Q: The target is a lipocalin-like domain-containing protein from Bacteria candidate phyla, with this sequence: MSKTGDWQGTWTIDYLTWTGDRNQGVVILDDERCLSGSDALYRYSGRYTVRDRTLLCDGVEMTPANGCRVTPWGEEASACQVVLWGRRAGAAIEGMMINPGNPHLRFRMTRQTS

The starting antibody Fv, numbered sequentially along each chain, is: VH: QVQLTESGPGLVAPSQSLSITCTVSGFTRTDFDDHWVRQPPGKGLEWLVVIFVSGKKAYNSALKSRLSISKDNSKSQVFLKMNSLQTDDTAMYYCARGATMQYWGQGTTLTVSS VL: DIELTQSPATLSVTPGDSVSLSCRASQSIGILLHWYQQKSHESPRLLIKYAFLLYSGIPSRFSGSGSGTDFTLSINSVETEDFGMYFCQQSYSTPYTFGGGTKLEIK

The predicted pose of the binder on its target:
């Protein structure tokens, strides 16, 4: 049983799309290793794994919402799968969003204080 | 139940072209990256080419001028073409599917002999 | 191109031994490193993806570790069916590349 308690909760996510748009949203890491969330343009769903200070989300589905018809890379699609991996330092995780065949995008997640 | 099967010419003379077909079955989805990988007798694996879900392609740097890949989802087939064959192109040729190449065919042997 | 260097080239062990296989990348590739097993006369099969994530159906005696440039595949208590070739592969950037392989053989 991996310990996920330090990771569980609500996080703000920030990233810059390949086309230069700054997106900010919310990601929830729950106690069943599921990731969910949304920003103004996309909804997220997937699973997460943690090891040491590394977060890995293999196969996060990003679904365009609110009239968006493109991926963060500007490609027309109804959905895409991305890999998120990042390293944690305190209340922040910094890393990359990966979609094969496209440049990596940087992301930052910040733990929301309650 | 998933299966990938390569079929190719077996024996080819130098300077000729190779065409190999990978036929896939048992998948309920078509949204996979598809790769070709070869292995000379008694040697390691050499990645050749991928066609991503998006349709983008990427090639082994040394072989790029001689390789092409295409795919026909309606026939569940992935195609490799390689021009200007030399004797050191003798190898087992595999198709592999998925972002982490989690599915492999049985391979087909190509012998390039004068 | 990102070069992957595997060591040792050959590792001779007795069943029941525990072993570690090394893969070193010529630049940082994060955790985008995957491990494959190839037994004699068989196709490669995925063992571990993203440096440490065990693929479905792979025995738990296999594990992976590392990030950046240095990666390790570990086999706890080698079984007779584990002998064969092991390859690492990076998917950090195209062109993708394999390491040269490590042969695990019976002593």
């Amino acid at each position: 049983m991996s310990k996920t308690g330090d990771w569980q909760g609500t996080w703000t996510i920030d990233y810059l799309t390949w086309t230069g748009d700054r997106n900010q949203g919310v990601v929830i890491l729950d106690d069943e290793r599921c990731l969910s969330g949304s920003d103004a343009l996309y909804r997220y769903s997937g699973r997460y794994t943690v090891r040491d200070r590394t977060l890995l989300c293999d196969g996060v589905e990003m679904t365009p919402a609110n009239g968006c018809r493109v991926t963060p890379w500007g490609e027309e699609a109804s959905a895409c799968q991305v890999v998120l991996w990042g390293r944690r330092a305190g209340a922040a995780i910094e890393g990359m969003m990966i979609n094969p065949g496209n440049p990596h995008l940087r992301f930052r997640m910040t733990r929301q204080t309650s | 139940q998933v299966q990938l099967t390569e079929s190719g010419p077996g024996l080819v003379a130098p300077s000729q072209s190779l065409s190999i077909t990978c036929t896939v079955s048992g998948f309920t989805r078509t949204d996979f990256d598809d790769h070709w990988v070869r292995q000379p007798p008694g040697k390691g694996l050499e990645w050749l080419v991928v066609i991503f879900v998006s349709g983008k392609k990427a090639y082994n740097s040394a072989l790029k001028s001689r390789l092409s890949i295409s795919k026909d989802n309606s026939k569940s087939q992935v195609f490799l073409k390689m021009n200007s064959l030399q004797t050191d192109d003798t190898a087992m040729y595999y198709c592999a599917r998925g972002a982490t190449m989690q599915y492999w065919g049985q391979g087909t042997t190509l012998t390039v002999s004068s | 191109d990102i070069e992957l260097t595997q060591s040792p080239a050959t590792l001779s062990v007795t069943p029941g031994d525990s072993v570690s296989l090394s893969c070193r990348a010529s630049q940082s590739i994060g955790i985008l490193l995957h491990w494959y097993q190839q037994k004699s006369h068989e196709s490669p099969r995925l063992l571990i993806k993203y440096a440490f994530l065990l693929y479905s159906g792979i025995p738990s005696r296999f594990s992976g570790s590392g990030s950046g440039t240095d990666f390790t595949l570990s086999i706890n208590s080698v079984e007779t069916e584990d002998f064969g070739m092991y390859f690492c592969q990076q998917s950090y950037s195209t062109p993708y590349t394999f390491g040269g392989g490590t042969k695990l053989e019976i002593k």

A: All structures and binding outcomes here are computed predictions, and none comes from an assay.

Q: VH Phe52, in CDR-H2, rests against the target's Pro100 and Gly101. What does F52R do?

A: It is predicted to improve binding, and the mutant becomes the template. Arginine lies against the same loop residues, probably using its long stem in place of the ring. These unchanged contacts don't explain the gain.

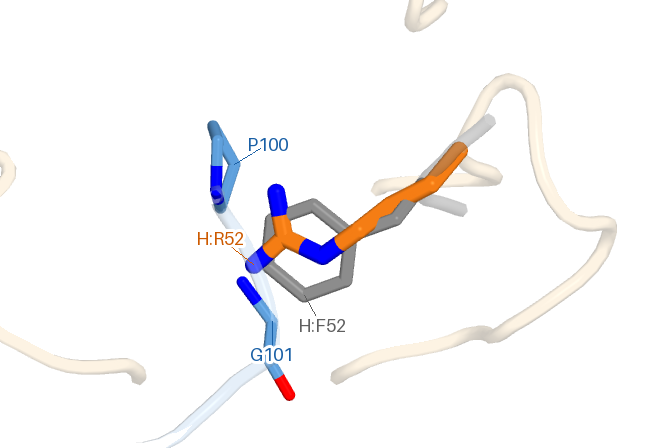
VH F52R beside target Pro100 and Gly101, with the old side chain gray, the new one orange and the target blue. Here and below, any dashes link polar atoms that lie close in one sampled model; only those that persist from model to model count as bonds in the text.

Q: VH Asp31, in CDR-H1, has no steady contact with the target. What about D31N?

A: Computed binding drops sharply, and the substitution is discarded. The mutant has no reliable placement on the target, so why this charge might matter is unclear.

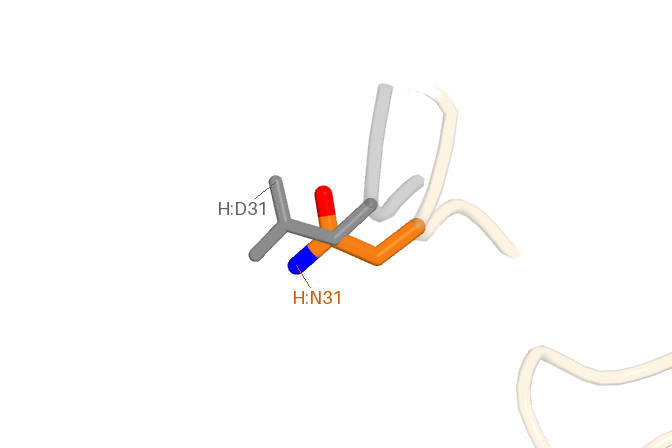
VH D31N, with no target residue close enough to draw.

Q: VL Ile31, in CDR-L1, sits against target Leu56 and Trp85. How does I31S fare?

A: It is expected to hurt badly, with no dependable bound arrangement. Small, polar serine probably cannot cover this hydrophobic patch of strand, so isoleucine stays.

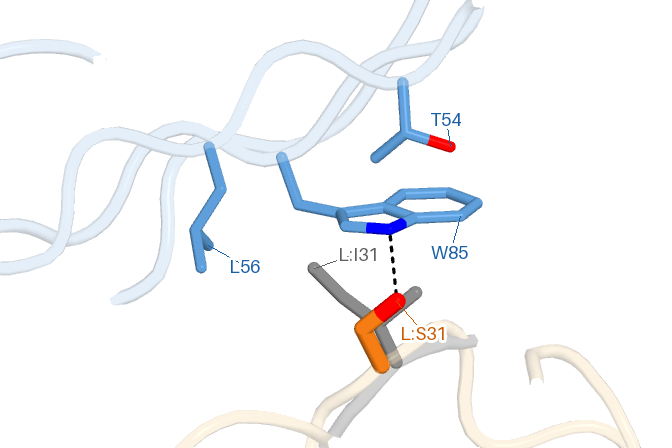
VL I31S with target Thr54, Leu56 and Trp85.

Q: VH Lys56, in CDR-H2, forms a salt bridge with target Glu75 and a hydrogen bond to Asn102. And K56Y?

A: The prediction is a severe loss of binding, so lysine is kept. The complex becomes uncertain, plausibly because neutral tyrosine cannot replace the charge pairing with Glu75.

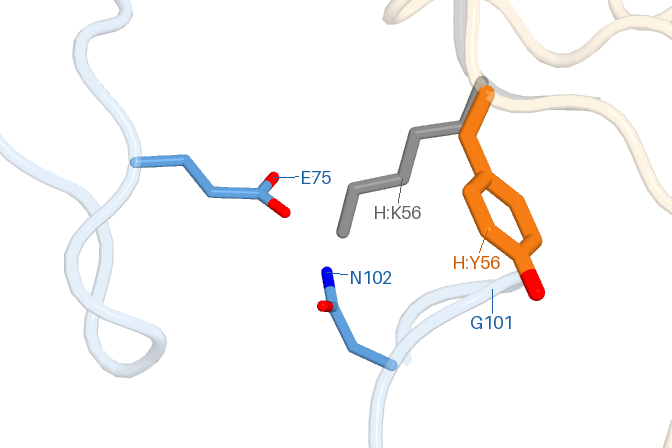
VH K56Y laid onto the template's pose, near target Glu75, Gly101 and Asn102.

Q: VH Ala58, also in CDR-H2, makes no lasting target contact. What comes of A58Q?

A: Computed binding goes up, making this the new template. Glutamine just grazes target Gly101, while VH Lys56 gains a hydrogen bond to that glycine's backbone. The benefit may be indirect, through a better-positioned lysine.

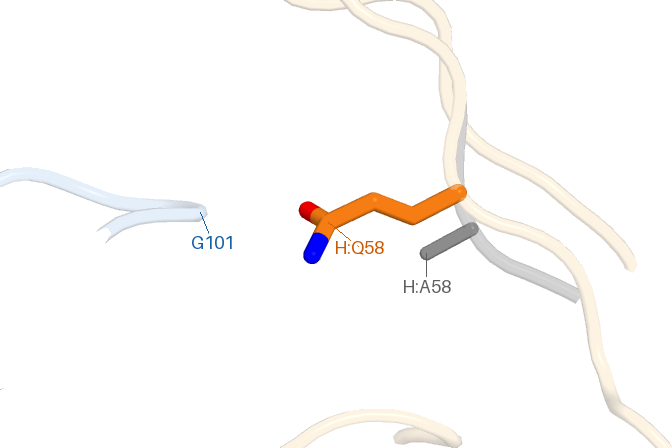
VH A58Q next to target Gly101.

Q: VL Tyr96, in CDR-L3, has no consistent contact with the target either. What happens with Y96F?

A: It is predicted to be very harmful and is dropped. No trustworthy complex emerges. The missing hydroxyl might support the antibody's own loops, but target contacts offer no explanation.

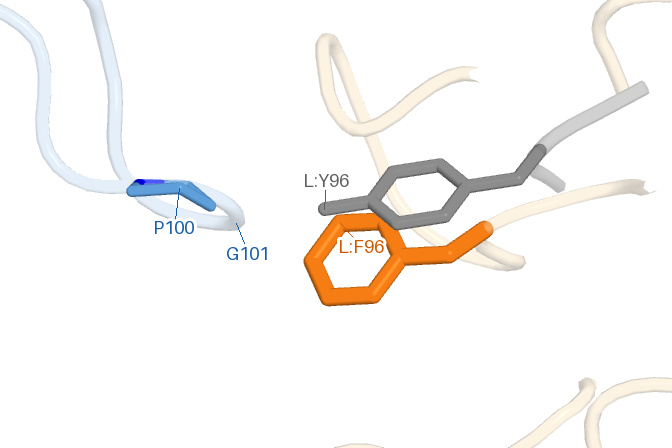
VL Y96F with target Pro100 and Gly101.

Q: VH Gln58 lightly brushes target Gly101. Does Q58E change anything?

A: It is predicted to be harmless but no improvement, so glutamine remains. Glutamate makes the same faint contact, suggesting that shape matters more here than charge.

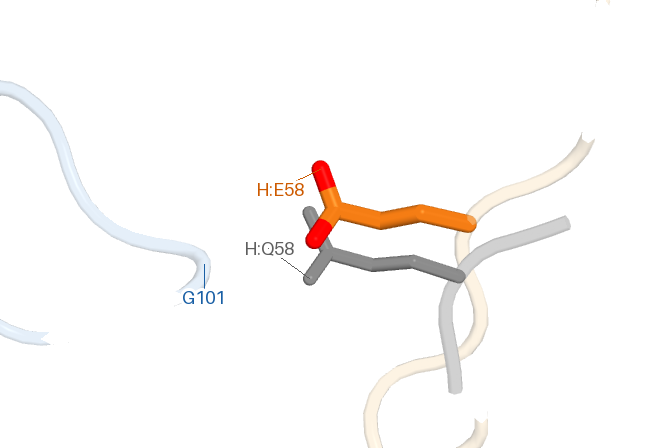
VH Q58E beside target Gly101.

Q: VH Asp33, in CDR-H1, only skims target Pro100. What is the effect of D33L?

A: Computed binding falls steeply, and the template stands. Leucine still skims Pro100, but other contacts shift. VH Arg52 leaves Pro100, gaining a salt bridge with target Glu75 and a hydrogen bond to Asn99. VH Lys56 loses its bond to Gly101, VL Phe52 loses target Thr54, and VH Asp31 approaches the like-charged target Glu61. Aspartate may hold its neighbours in place, and the new polar bonds apparently don't compensate.

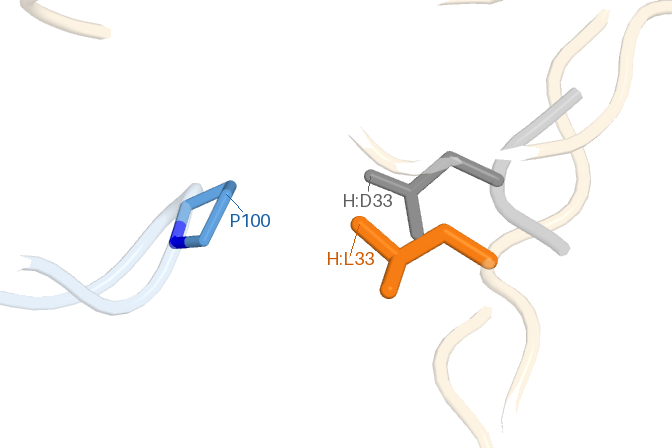
VH D33L near target Pro100.

Q: In the template, VH Arg52 lies against target Pro100. What about R52L?

A: Computed binding is about level, and arginine is retained. Leucine also meets Pro100, so a nonpolar chain seems sufficient in this background.

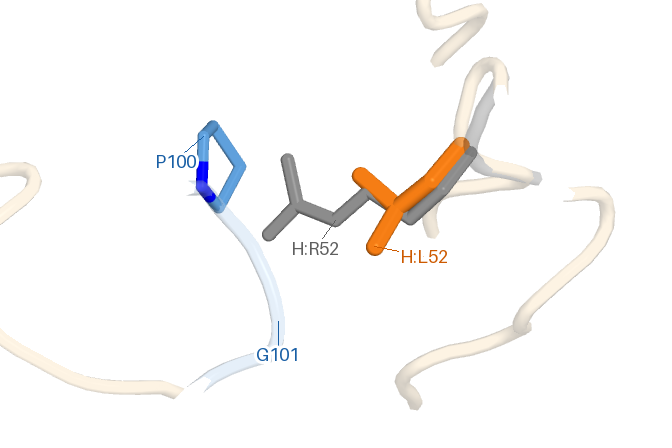
VH R52L with target Pro100 and Gly101.

Q: VL Leu53, in CDR-L2, contacts target Leu56 and Asp58. How does L53I do?

A: It is predicted to impair binding greatly and is not adopted. Isoleucine keeps Leu56 but trades Asp58 for target Thr49. Branching closer to the backbone probably fits these strands less well, despite the similar size and hydrophobicity.

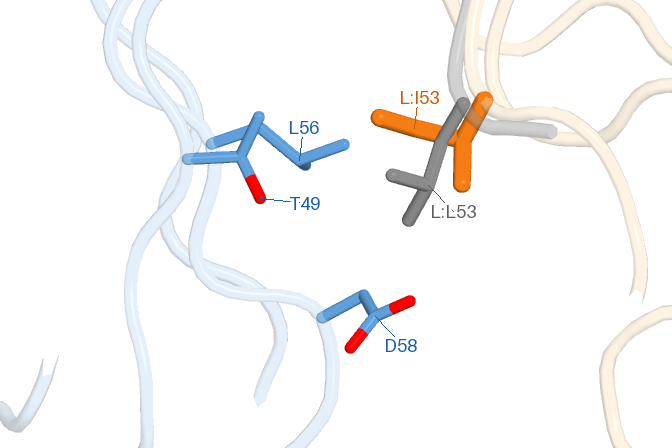
VL L53I among target Thr49, Leu56 and Asp58.

Q: Back at VH Gln58, with its slight touch on target Gly101, what does Q58H do?

A: A large drop in binding is expected, so glutamine stays. The mutant's position on the target is uncertain. Perhaps a rigid ring fits poorly where flexible glutamine and glutamate are both accommodated.

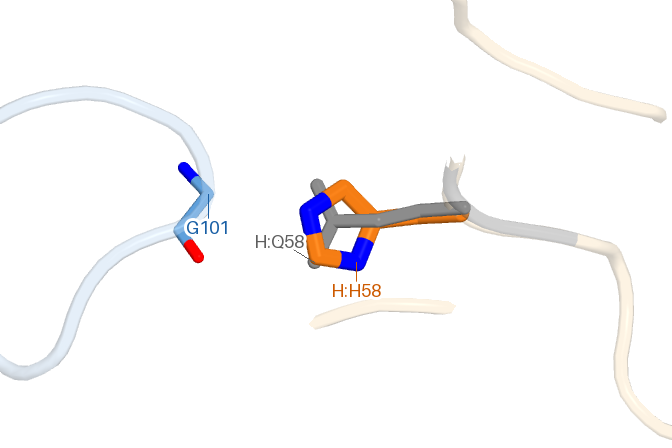
VH Q58H laid onto the template's pose, beside target Gly101.

Q: And R52E, at the VH arginine resting on target Pro100?

A: It is expected to hurt considerably and is set aside. No convincing binding mode appears. Since neutral leucine is tolerated, the likely trouble is the added negative charge, perhaps repelled by target Glu75 or VH Asp33.

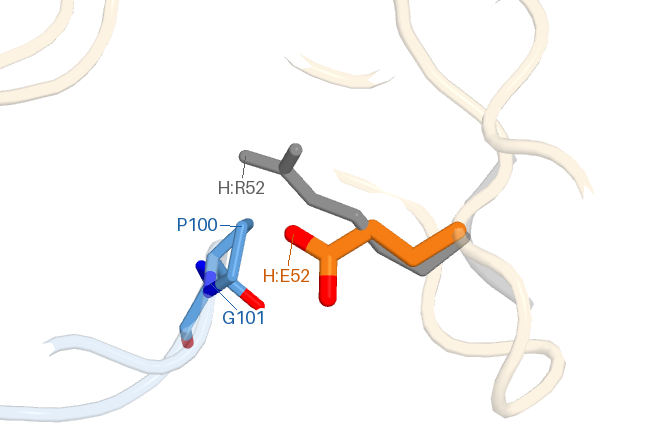
VH R52E laid onto the template's pose, with target Pro100 and Gly101.

Q: VH Ala99, in CDR-H3, makes marginal contact with target Pro100. What follows from A99D?

A: It is predicted to be helpful and joins the template. The aspartate sits near target Asp58, a like-charge pairing that would normally be unfavorable, while VL Ile31 gains contact with target Thr54. A small shift in seating may outweigh the repulsion, though the contacts don't settle the cause.

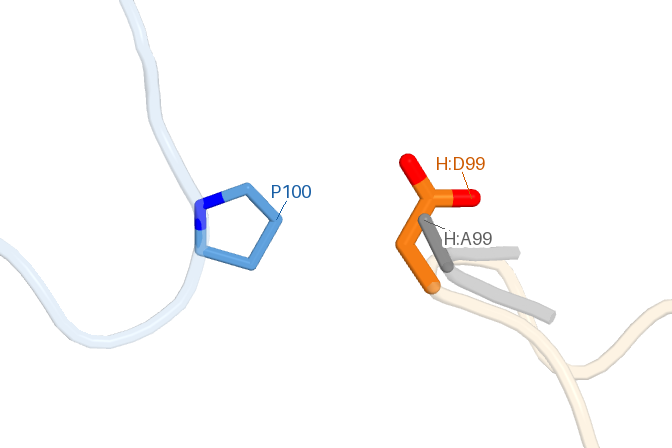
VH A99D near target Pro100.

Q: VL Phe52, in CDR-L2, lies across target Arg51, Thr54 and Leu56. What about F52S?

A: Computed binding goes down heavily, so phenylalanine is kept. Serine scarcely reaches Arg51 and Leu56. VL Ile31 also loses Thr54 and Leu56, and VH Arg52 loses target Gly101. The broad ring probably helps seat both chains.

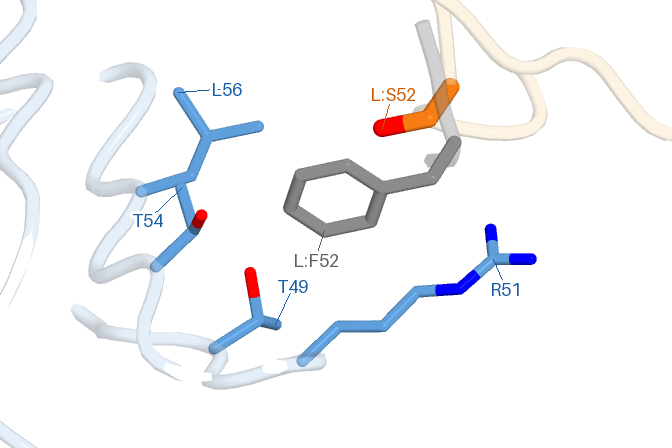
VL F52S with target Thr49, Arg51, Thr54 and Leu56.

Q: With VH Asp99 in the template, VH Arg52 touches both target Pro100 and Gly101. How does R52L fare here?

A: This time it is predicted to impair binding, and arginine stays. Leucine reaches only Pro100. Arginine's extra contact with Gly101 may explain why a previously neutral substitution now carries a cost.

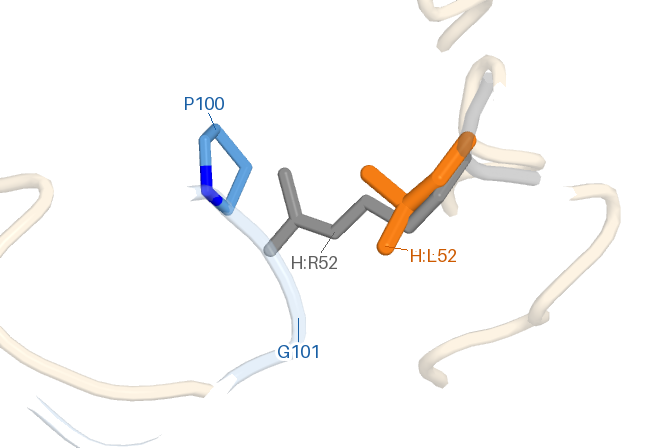
VH R52L beside target Pro100 and Gly101.

Q: Which design is best overall?

A: The template carrying VH F52R, A58Q and A99D, with VL unchanged. It has a confidently modelled interface and is predicted to bind far better than the start. Its sequence is: VH: QVQLTESGPGLVAPSQSLSITCTVSGFTRTDFDDHWVRQPPGKGLEWLVVIRVSGKKQYNSALKSRLSISKDNSKSQVFLKMNSLQTDDTAMYYCARGDTMQYWGQGTTLTVSS VL: DIELTQSPATLSVTPGDSVSLSCRASQSIGILLHWYQQKSHESPRLLIKYAFLLYSGIPSRFSGSGSGTDFTLSINSVETEDFGMYFCQQSYSTPYTFGGGTKLEIK

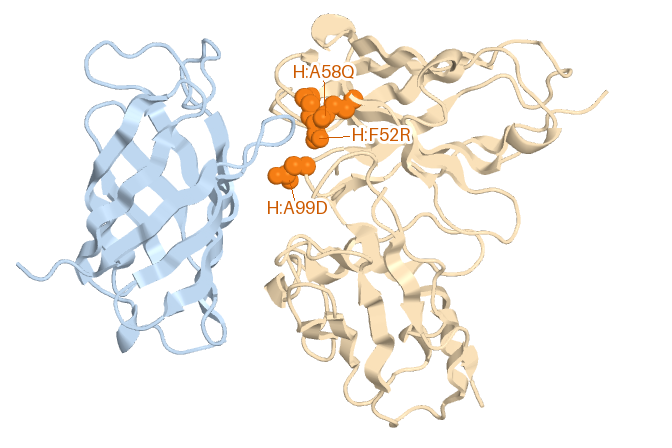
The final complex, with the target pale blue, the binder pale orange and the side chains that differ from the start as orange spheres.

Q: What does this target want from a binder?

A: On the target's strands, the predictions favor well-fitted hydrophobic side chains: VL Ile31 over Thr54, Leu56 and Trp85, VL Phe52 over Arg51, Thr54 and Leu56, and VL Leu53 over Leu56 and Asp58. Other modelled contacts go untested by substitution. VL Tyr50 covers target Leu56, Asp58 and Val83, VL Leu32 meets Ile98, and VL Lys49 pairs with Asp58. The backbones of VL Gly64 and Tyr92 hydrogen-bond to target Arg51 and His104, respectively.

At the target's loops, they favor long, flexible side chains: VH Arg52 along Pro100 and Gly101, positive VH Lys56 reaching Glu75, Gly101 and Asn102, and glutamine or glutamate at VH position 58. Aspartate is preferred to alanine at VH position 99.

They argue against serine at VL 31 or 52, isoleucine at VL 53, a negative charge at VH 52, tyrosine at VH 56 and histidine at VH 58. They also favor keeping VH Asp31, VH Asp33 and VL Tyr96, where substitutions are predicted to be very costly despite little or no direct contact with the target.